The starting design is a 124-residue nanobody that finds no reliable modelled position on its target, 4-hydroxy-2-oxoglutarate aldolase from Planctomycetota. All structures and binding effects described here are computed, not measured at the bench.

Target sequence: MKRQSLAHRPKQQVIDELHQEGVVAVVRANEAETVLDTVSALIAGGLRTIEITLTTPGAIELIQELAGRYSREEILLGAGTVLESDEAEAAITAGAEFLISPSIEIDVINVCRKQGIAAIPGAYTPTEIRTAVKAGADIVKVFPASIGGATYLRDLAGPLPNVPLLPSGSVSFETVGDFFSAGAFAVAVGSLLVDKKLMREGNFDAISERTKQFMTHVASVRRK

Starting nanobody: QVQLVESGGGLVQAGGSLTLSCVASGRIFKGYAMGWFRQAPGKEREFVAAILWISGYTNYADSVKGRFTISRDDAKNTVYLQMNSLKPEETAVYYCAAFDLDDFDTSPDGVDYWGQGTQVTVSS

Here is the predicted structure of the unmutated complex.
């Protein structure tokens, strides 16, 4: 008999820790070699909520490796761009504690619900967000957040006041404060921190330093 | 493995129009944004336009707004770039790209997959 994720945290704890940290690093890479060093640099910079996109070569193996290298206290590990139920199951077995999709994927949400894993589908409009919530989403990724910015996020909060929203897109040093002021549950950042040029150059110290600066800034704007 | 194949480039007079096509294949088409970059002789690749499959969101470089239109036909896995009122400075190799628009505003460094490019030449 397979025991349900003896290594993973209760779903509500994952959701609470995601909110507490407030930032998800989206690690999308063209080659697997630099991913582990990149994650190490992010963690050294003070950001431990890590999404490995399944479009990254060897993503499932990378998730499994990261789950073996870091304790649950050191990393909060998830998978992104999860589109199919078998991908969802593989990512969870590898050690992912939250799954992010670019769209509403009912089969993925159902796998998450059955296994006690946080489900974070992507949506944009109130109808889509409400559809995601009815399907069992724990948090809704608002994508692309760059179209309407923080003003749009605030407008969503009126009719949808109890939906945890995760804006993704054009989140920067300059915009992140506005997103949190608009009520963002957390934000997703990719190339701001996971800089493909720095990765190719092997300049992981620069990734770590930028991460430290960003997380300090986020803490500042959230305290307000 | 993702493959992107451009077509529709060619020679056109200034003020003219041209439509580029990019056929995408592979798993990541469902999870990616599609777009166009261009590279003029002696310059870096620059962003032109992108479209997301979820919301129909489009984003354009300021230099092409109002003249270029990006669109998508999901049944054919094809992205189109309609280029109107073309100017000689828009002579370039145009590249189809697959990328995460949210992580990548105007830099080619965030592009995950490139097509091989198609030449557009705008004569004065």
């Amino acid at each position: 008999m397979k025991r349900q994720s003896l290594a993973h945290r209760p779903k509500q704890q994952v959701i609470d820790e995601l909110h507490q940290e407030g930032v998800v690093a989206v690690v999308r890479a063209n080659e697997a070699e630099t991913v582990l060093d990149t994650v190490s640099a992010l963690i050294a910079g003070g950001l431990r909520t890590i999404e490995i996109t399944l479009t990254t070569p060897g993503a499932i193996e990378l998730i499994q490796e990261l789950a073996g290298r870091y304790s649950r206290e050191e990393i909060l590990l998830g998978a992104g761009t999860v589109l199919e139920s078998d991908e969802a199951e593989a990512a969870i077995t590898a050690g992912a504690e939250f799954l992010i999709s670019p769209s509403i994927e009912i089969d993925v949400i159902n796998v998450c619900r059955k296994q006690g894993i946080a489900a974070i589908p992507g949506a944009y409009t109130p109808t889509e967000i409400r559809t995601a919530v009815k399907a069992g989403a724990d948090i809704v990724k608002v994508f692309p957040a760059s179209i309407g910015g923080a003003t749009y996020l605030r407008d969503l909060a009126g009719p949808l006041p109890n939906v945890p929203l995760l804006p993704s897109g054009s989140v920067s040093f300059e915009t992140v404060g506005d997103f949190f002021s608009a009520g963002a549950f957390a934000v997703a950042v990719g190339s701001l921190l996971v800089d493909k040029k720095l990765m190719r150059e092997g300049n992981f110290d620069a990734i770590s330093e930028r991460t430290k600066q960003f997380m300090t800034h986020v803490a500042s704007v959230r305290r307000k | 493995q993702v493959q992107l194949v451009e077509s529709g480039g060619g020679l056109v007079q200034a003020g003219g129009s041209l439509t580029l096509s990019c056929v995408a294949s592979g798993r990541i088409f469902k999870g990616y944004a599609m777009g166009w970059f261009r590279q003029a002789p002696g310059k870096e690749r620059e962003f032109v336009a992108a479209i997301l499959w979820i919301s129909g969101y489009t984003n354009y470089a300021d230099s092409v707004k109002g003249r270029f239109t990006i669109s998508r036909d999901d049944a054919k896995n094809t992205v189109y770039l309609q280029m109107n009122s073309l100017k000689p400075e828009e002579t370039a190799v145009y590249y189809c790209a697959a990328f995460d628009l949210d992580d990548f505003d105007t830099s080619p460094d965030g592009v995950d997959y490139w097509g091989q490019g198609t030449q557009v030449t705008v004569s004065s």

Numbering runs sequentially along each chain, without an antibody scheme. Each variant is built from and compared with the parent, the best design so far.

## Variant 1

Should L52P with D109S and D112E bind better or worse than the parent?

Worse; predicted binding drops. The swaps put proline in CDR2 and alter two acidic CDR3 residues, but neither design sits definitely enough for contacts to explain the loss.

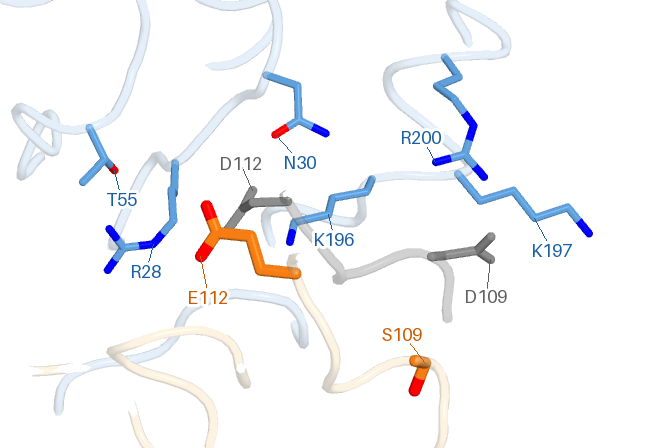
D112E and D109S are shown with target Asn30, Lys196 and Arg200, with old side chains gray, new ones orange and target residues blue. Dashes in these pictures mark polar contacts in a single prediction; the text goes by what most predictions agree on, which may be fewer bonds.

## Variant 2

Is the variant with I28L, D100Y and D103H predicted to bind worse than the parent?

Yes, worse. CDR3 trades two negative charges for rings while CDR1 changes conservatively. With no dependable pose, the cause stays unknown.

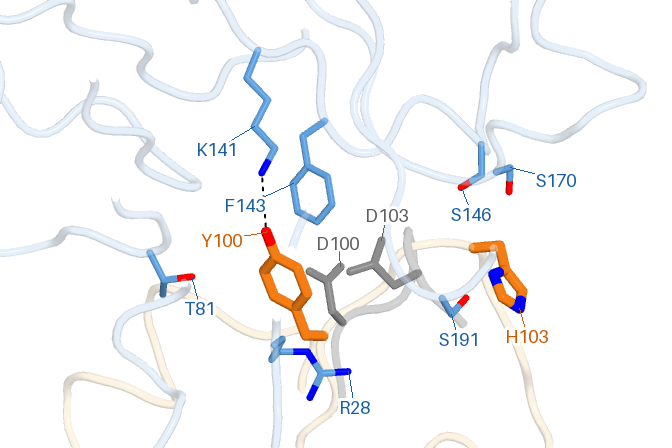
D100Y and D103H are shown with target Arg28, Lys141, Phe143 and Ser191.

## Variant 3

How would L52F change the interaction with the target?

It is predicted to change little. A larger, aromatic side chain in CDR2 leaves the nanobody's placement unresolved, and the parent stays.

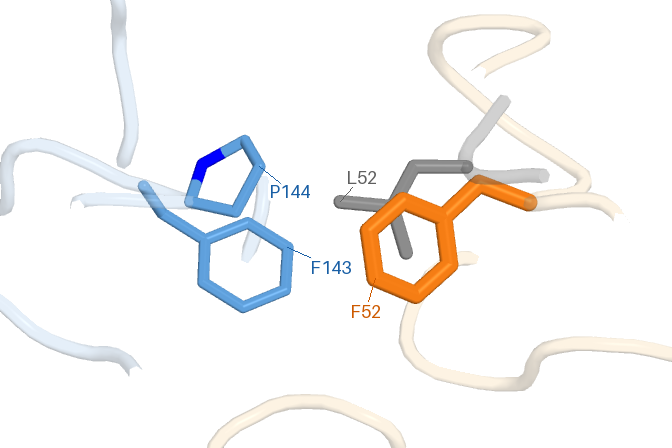
L52F is shown with target Phe143 and Pro144.

## Variant 4

Does D112S improve predicted binding, or is it a liability?

Neither; it comes out neutral. Replacing this CDR3 acid with a small, uncharged serine still gives no settled pose.

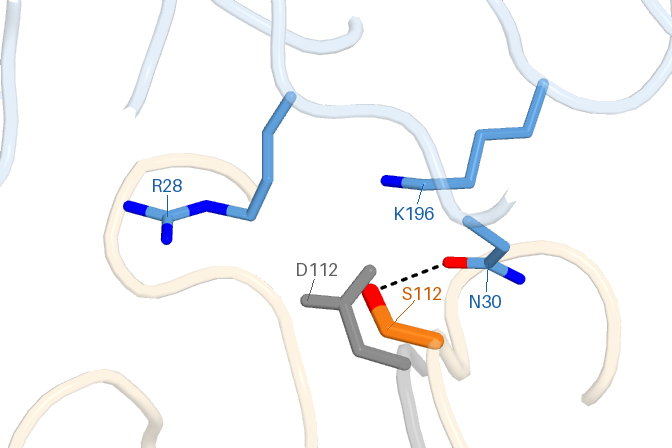
D112S is shown with target Arg28, Asn30 and Lys196.

## Variant 5

Y32D, D103R and D109E together: keep or toss?

Toss; modelled binding worsens. CDR1 exchanges a ring for an acid, while CDR3 has one charge reversed and one acid lengthened. There are no trustworthy contacts to show which matters.

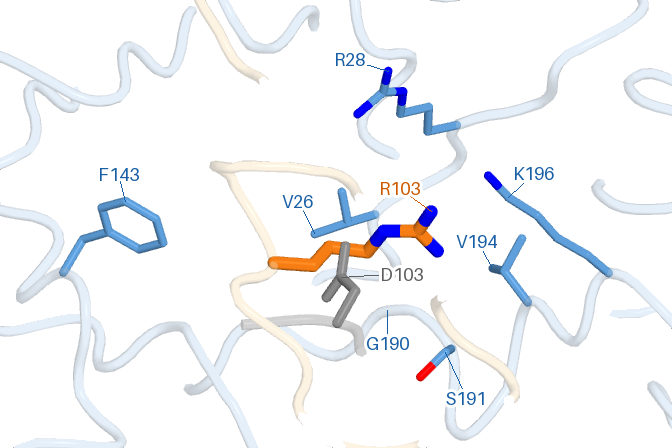
D103R is shown with target Arg28, Phe143, Gly190 and Ser191.

## Variant 6

How does Y32E compare with the parent in predicted affinity?

It falls short. The pose remains uncertain, but this lone swap suggests that losing the ring or adding negative charge at binder position 32 is costly.

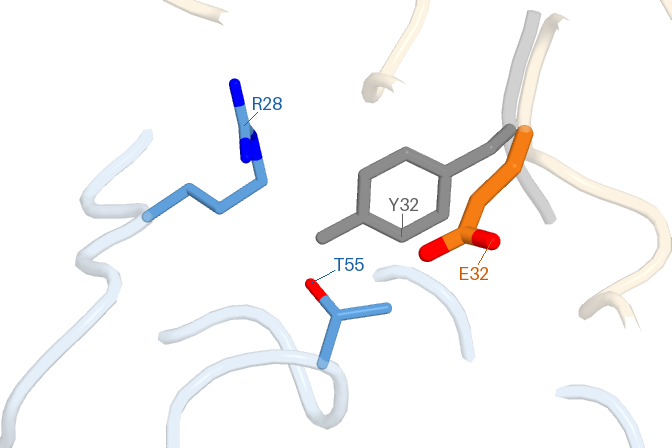
Y32E is shown with target Arg28 and Thr55.

## Variant 7

Would L52R be expected to bind better or worse than the parent?

Neither; it is about the same. Like phenylalanine, a positively charged arginine at this CDR2 position fails to settle the nanobody in place.

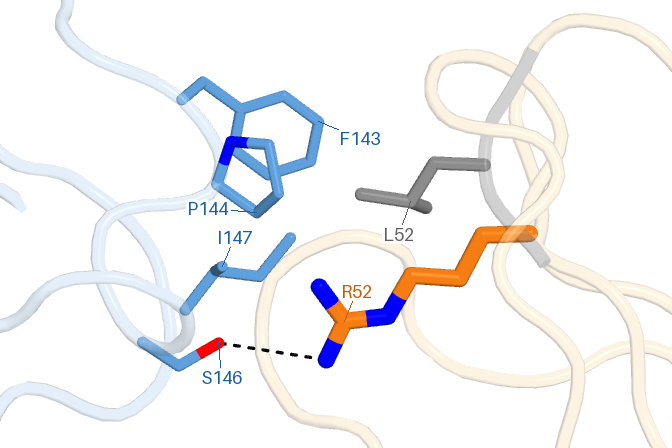
L52R is shown with target Phe143, Pro144, Ser146 and Ile147.

## Variant 8

Do K30Y, Y32W and L52I make a worse binder than the parent?

Yes, the prediction is worse. CDR1 gains aromatic bulk and loses a positive charge, and CDR2 receives a differently branched side chain. No clear interface emerges to explain the result.

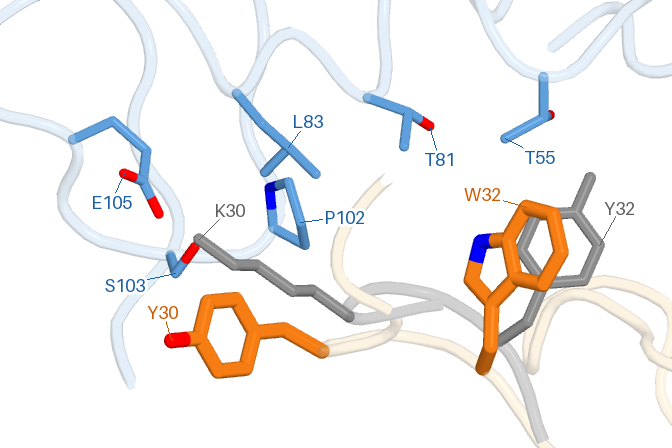
K30Y and Y32W are shown with target Thr55, Leu83 and Pro102, with the old binder laid onto the new pose.

## Variant 9

What would G110R do to the interaction?

It likely wouldn't change it, according to the prediction. A long, positive side chain replaces glycine in CDR3, yet placement stays uncertain. The starting design remains the parent.

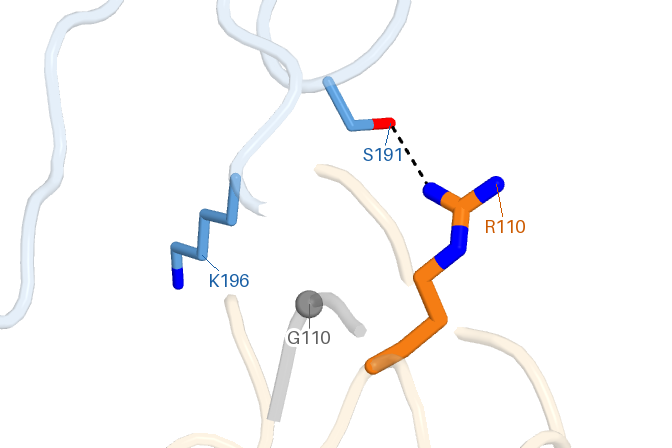
G110R is shown with target Ser191 and Lys196.

## Variant 10

Is G110Q an improvement or a liability?

It improves predicted binding greatly, and this variant becomes the parent. Where the glycine design has no reliable placement, binder Gln110 rests against target Ser191 and Lys196 and hydrogen-bonds to Asp195 and the backbone of Lys196.

Glutamine's neutral amide can both donate and accept hydrogen bonds, which plausibly anchors CDR3 here. Arginine brings no such gain, so merely adding a side chain seems insufficient.

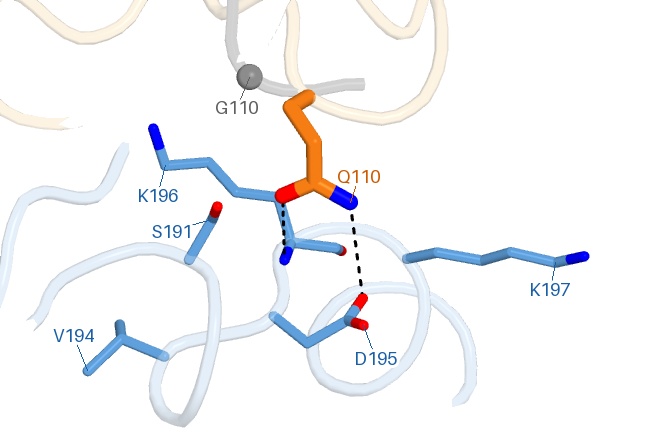
G110Q is shown with target Ser191, Asp195 and Lys196.

## Variant 11

K30R: keep or toss, as far as binding goes?

Either; predicted binding is essentially unaffected, and the parent stays. In CDR1, Lys30 only grazes target Leu83, whereas Arg30 lies against it and forms a salt bridge with target Glu84. The added contacts bring no evident benefit.

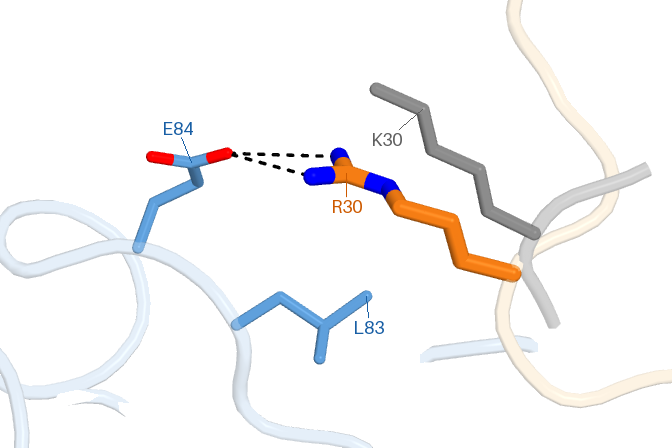
K30R is shown with target Leu83 and Glu84.

## Variant 12

How does the variant with G31D, L101F and D103K compare with the parent?

Its computed affinity falls short. Binder Asp31 replaces glycine's backbone hydrogen bond to target Arg28 with a salt bridge and also reaches Thr81, Pro102 and Phe143. Binder Phe101 meets target Pro144 instead of Pro102 and Phe143. Binder Lys103 still touches target Ser191 but loses aspartate's hydrogen bonds to Ser170, Gly190 and Ser191.

Binder Asp102 also loses its salt bridges to target Arg28 and Lys141. Damage to this polar network may outweigh the gains elsewhere, though no single swap can be blamed.

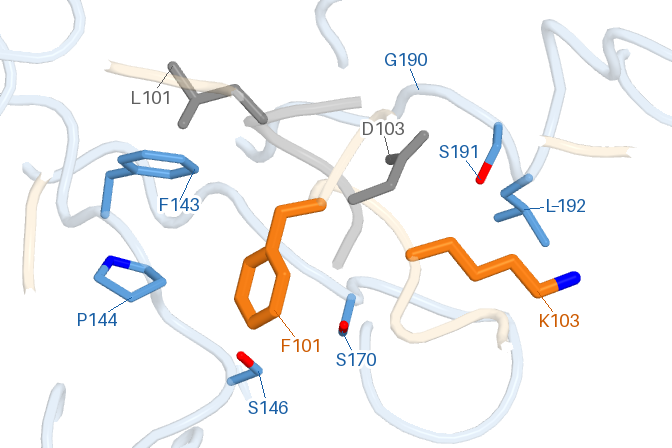
D103K and L101F are shown with target Phe143, Pro144, Ser170 and Ser191.

## Variant 13

How would Y57F affect the interaction with the target?

Predicted binding hardly moves, so the swap is not carried forward. In CDR2, Tyr57 leans on target Ile147, and Phe57 adds Tyr124 and Pro144, while binder Asp103 loses a hydrogen bond to the backbone of target Gly190. The hydroxyl appears dispensable on this largely nonpolar patch.

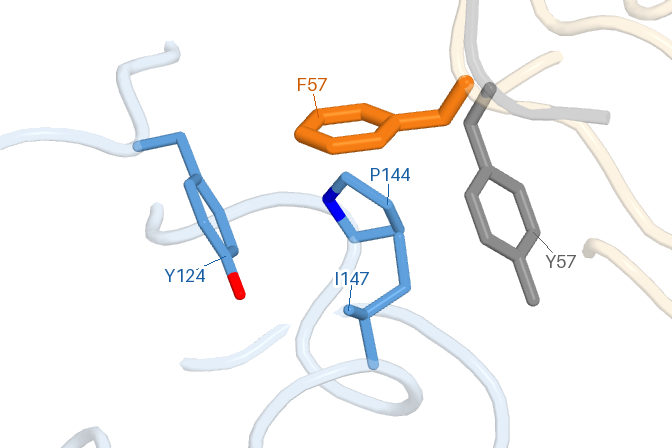
Y57F is shown with target Tyr124, Pro144 and Ile147.

## Variant 14

Do M34I, L101P and D105N improve binding, or are they a liability?

They improve predicted binding, and all three join Gln110 in the new parent. Binder residue 34 makes no lasting target contact either way, and Asn105 keeps aspartate's hydrogen bond to target Ser191. Binder Pro101 sits against target Arg28, where leucine meets Pro102 and Phe143.

Elsewhere, binder Ile28, Ile54 and Tyr57 gain contact with target Thr55, Leu83 and Pro144, respectively, and binder Asp102 is no longer close to the like-charged target Glu51. Proline may hold CDR3 in a better-fitting shape, but the credit belongs to the swaps as a set.

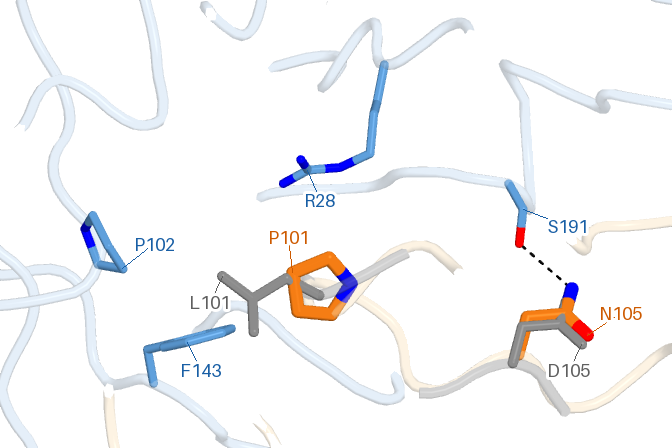
L101P and D105N are shown with target Arg28, Pro102, Phe143 and Ser191.

## Variant 15

D100T, D109E and Q110V together: keep or toss?

Toss; predicted binding worsens sharply. Binder Thr100 has a hydrogen bond to target Arg28 in place of a salt bridge. Binder Glu109 gains a salt bridge to target Arg200 but gives up a backbone hydrogen bond to it and contact with Lys197. Binder Val110 merely brushes target Lys196, losing glutamine's hydrogen bonds.

Binder Gly31 and Tyr32 also let go of target Arg28, and binder Ile54 leaves target Leu83. Given the earlier effect of G110Q, losing the amide probably contributes, though this variant does not isolate it.

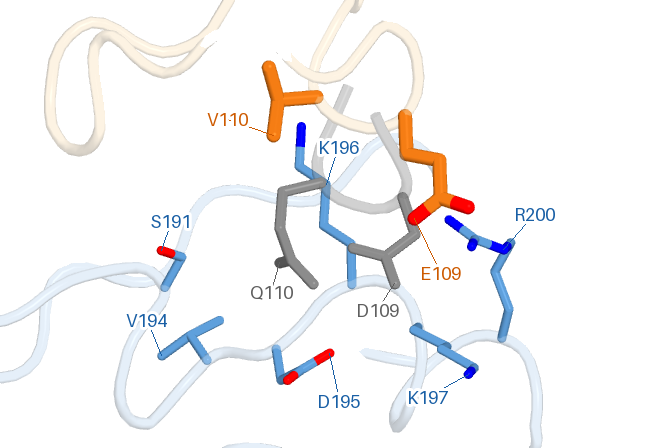
Q110V and D109E are shown with target Asp195, Lys196, Lys197 and Arg200.

## What the predictions favor

The best design is variant 14, which carries M34I, L101P, D105N and G110Q. It has a confidently modelled interface and is predicted to bind far better than the start.

Final nanobody: QVQLVESGGGLVQAGGSLTLSCVASGRIFKGYAIGWFRQAPGKEREFVAAILWISGYTNYADSVKGRFTISRDDAKNTVYLQMNSLKPEETAVYYCAAFDPDDFNTSPDQVDYWGQGTQVTVSS

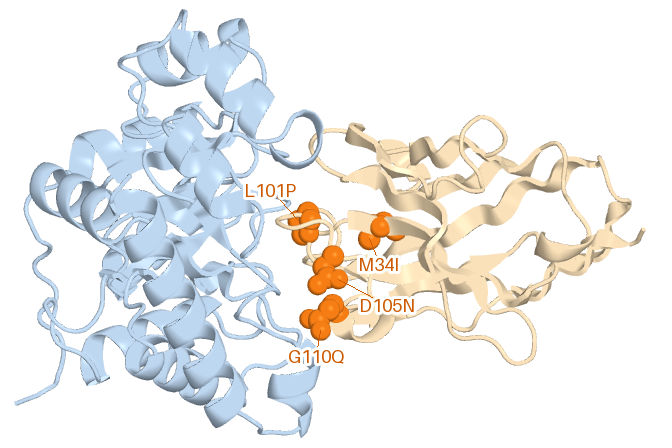
The final complex is shown with the target pale blue, the binder pale orange and the side chains that differ from the start as orange spheres.

The predictions favor a polar CDR3, above all glutamine at binder position 110, hydrogen-bonding to target Asp195 and the Lys196 backbone. Acids at binder positions 100 and 102 pair with target Arg28, and the latter also with Lys141. Binder Asp103 and Asn105 hydrogen-bond to target Ser191, and binder Asp112 pairs with target Lys196. The binder's Ile34, Pro101 and Asn105 are supported only as a group.

Nonpolar and aromatic side chains complete the interface. Binder Tyr32 lies against target Arg28 and Thr55, while CDR2's Leu52, Ile54 and Tyr57 cover target Leu83, Pro102, Phe143, Pro144 and Ile147. Phenylalanine serves about equally well at binder position 57.

The predictions argue against an acid at binder position 32 and against glycine or arginine in place of Gln110. Less certainly, because those swaps come in combinations, they disfavor valine at 110 and replacing Asp100 or Asp103. Extra contacts alone do not ensure better predicted binding, especially when CDR3 pays for them with its hydrogen bonds and salt bridges.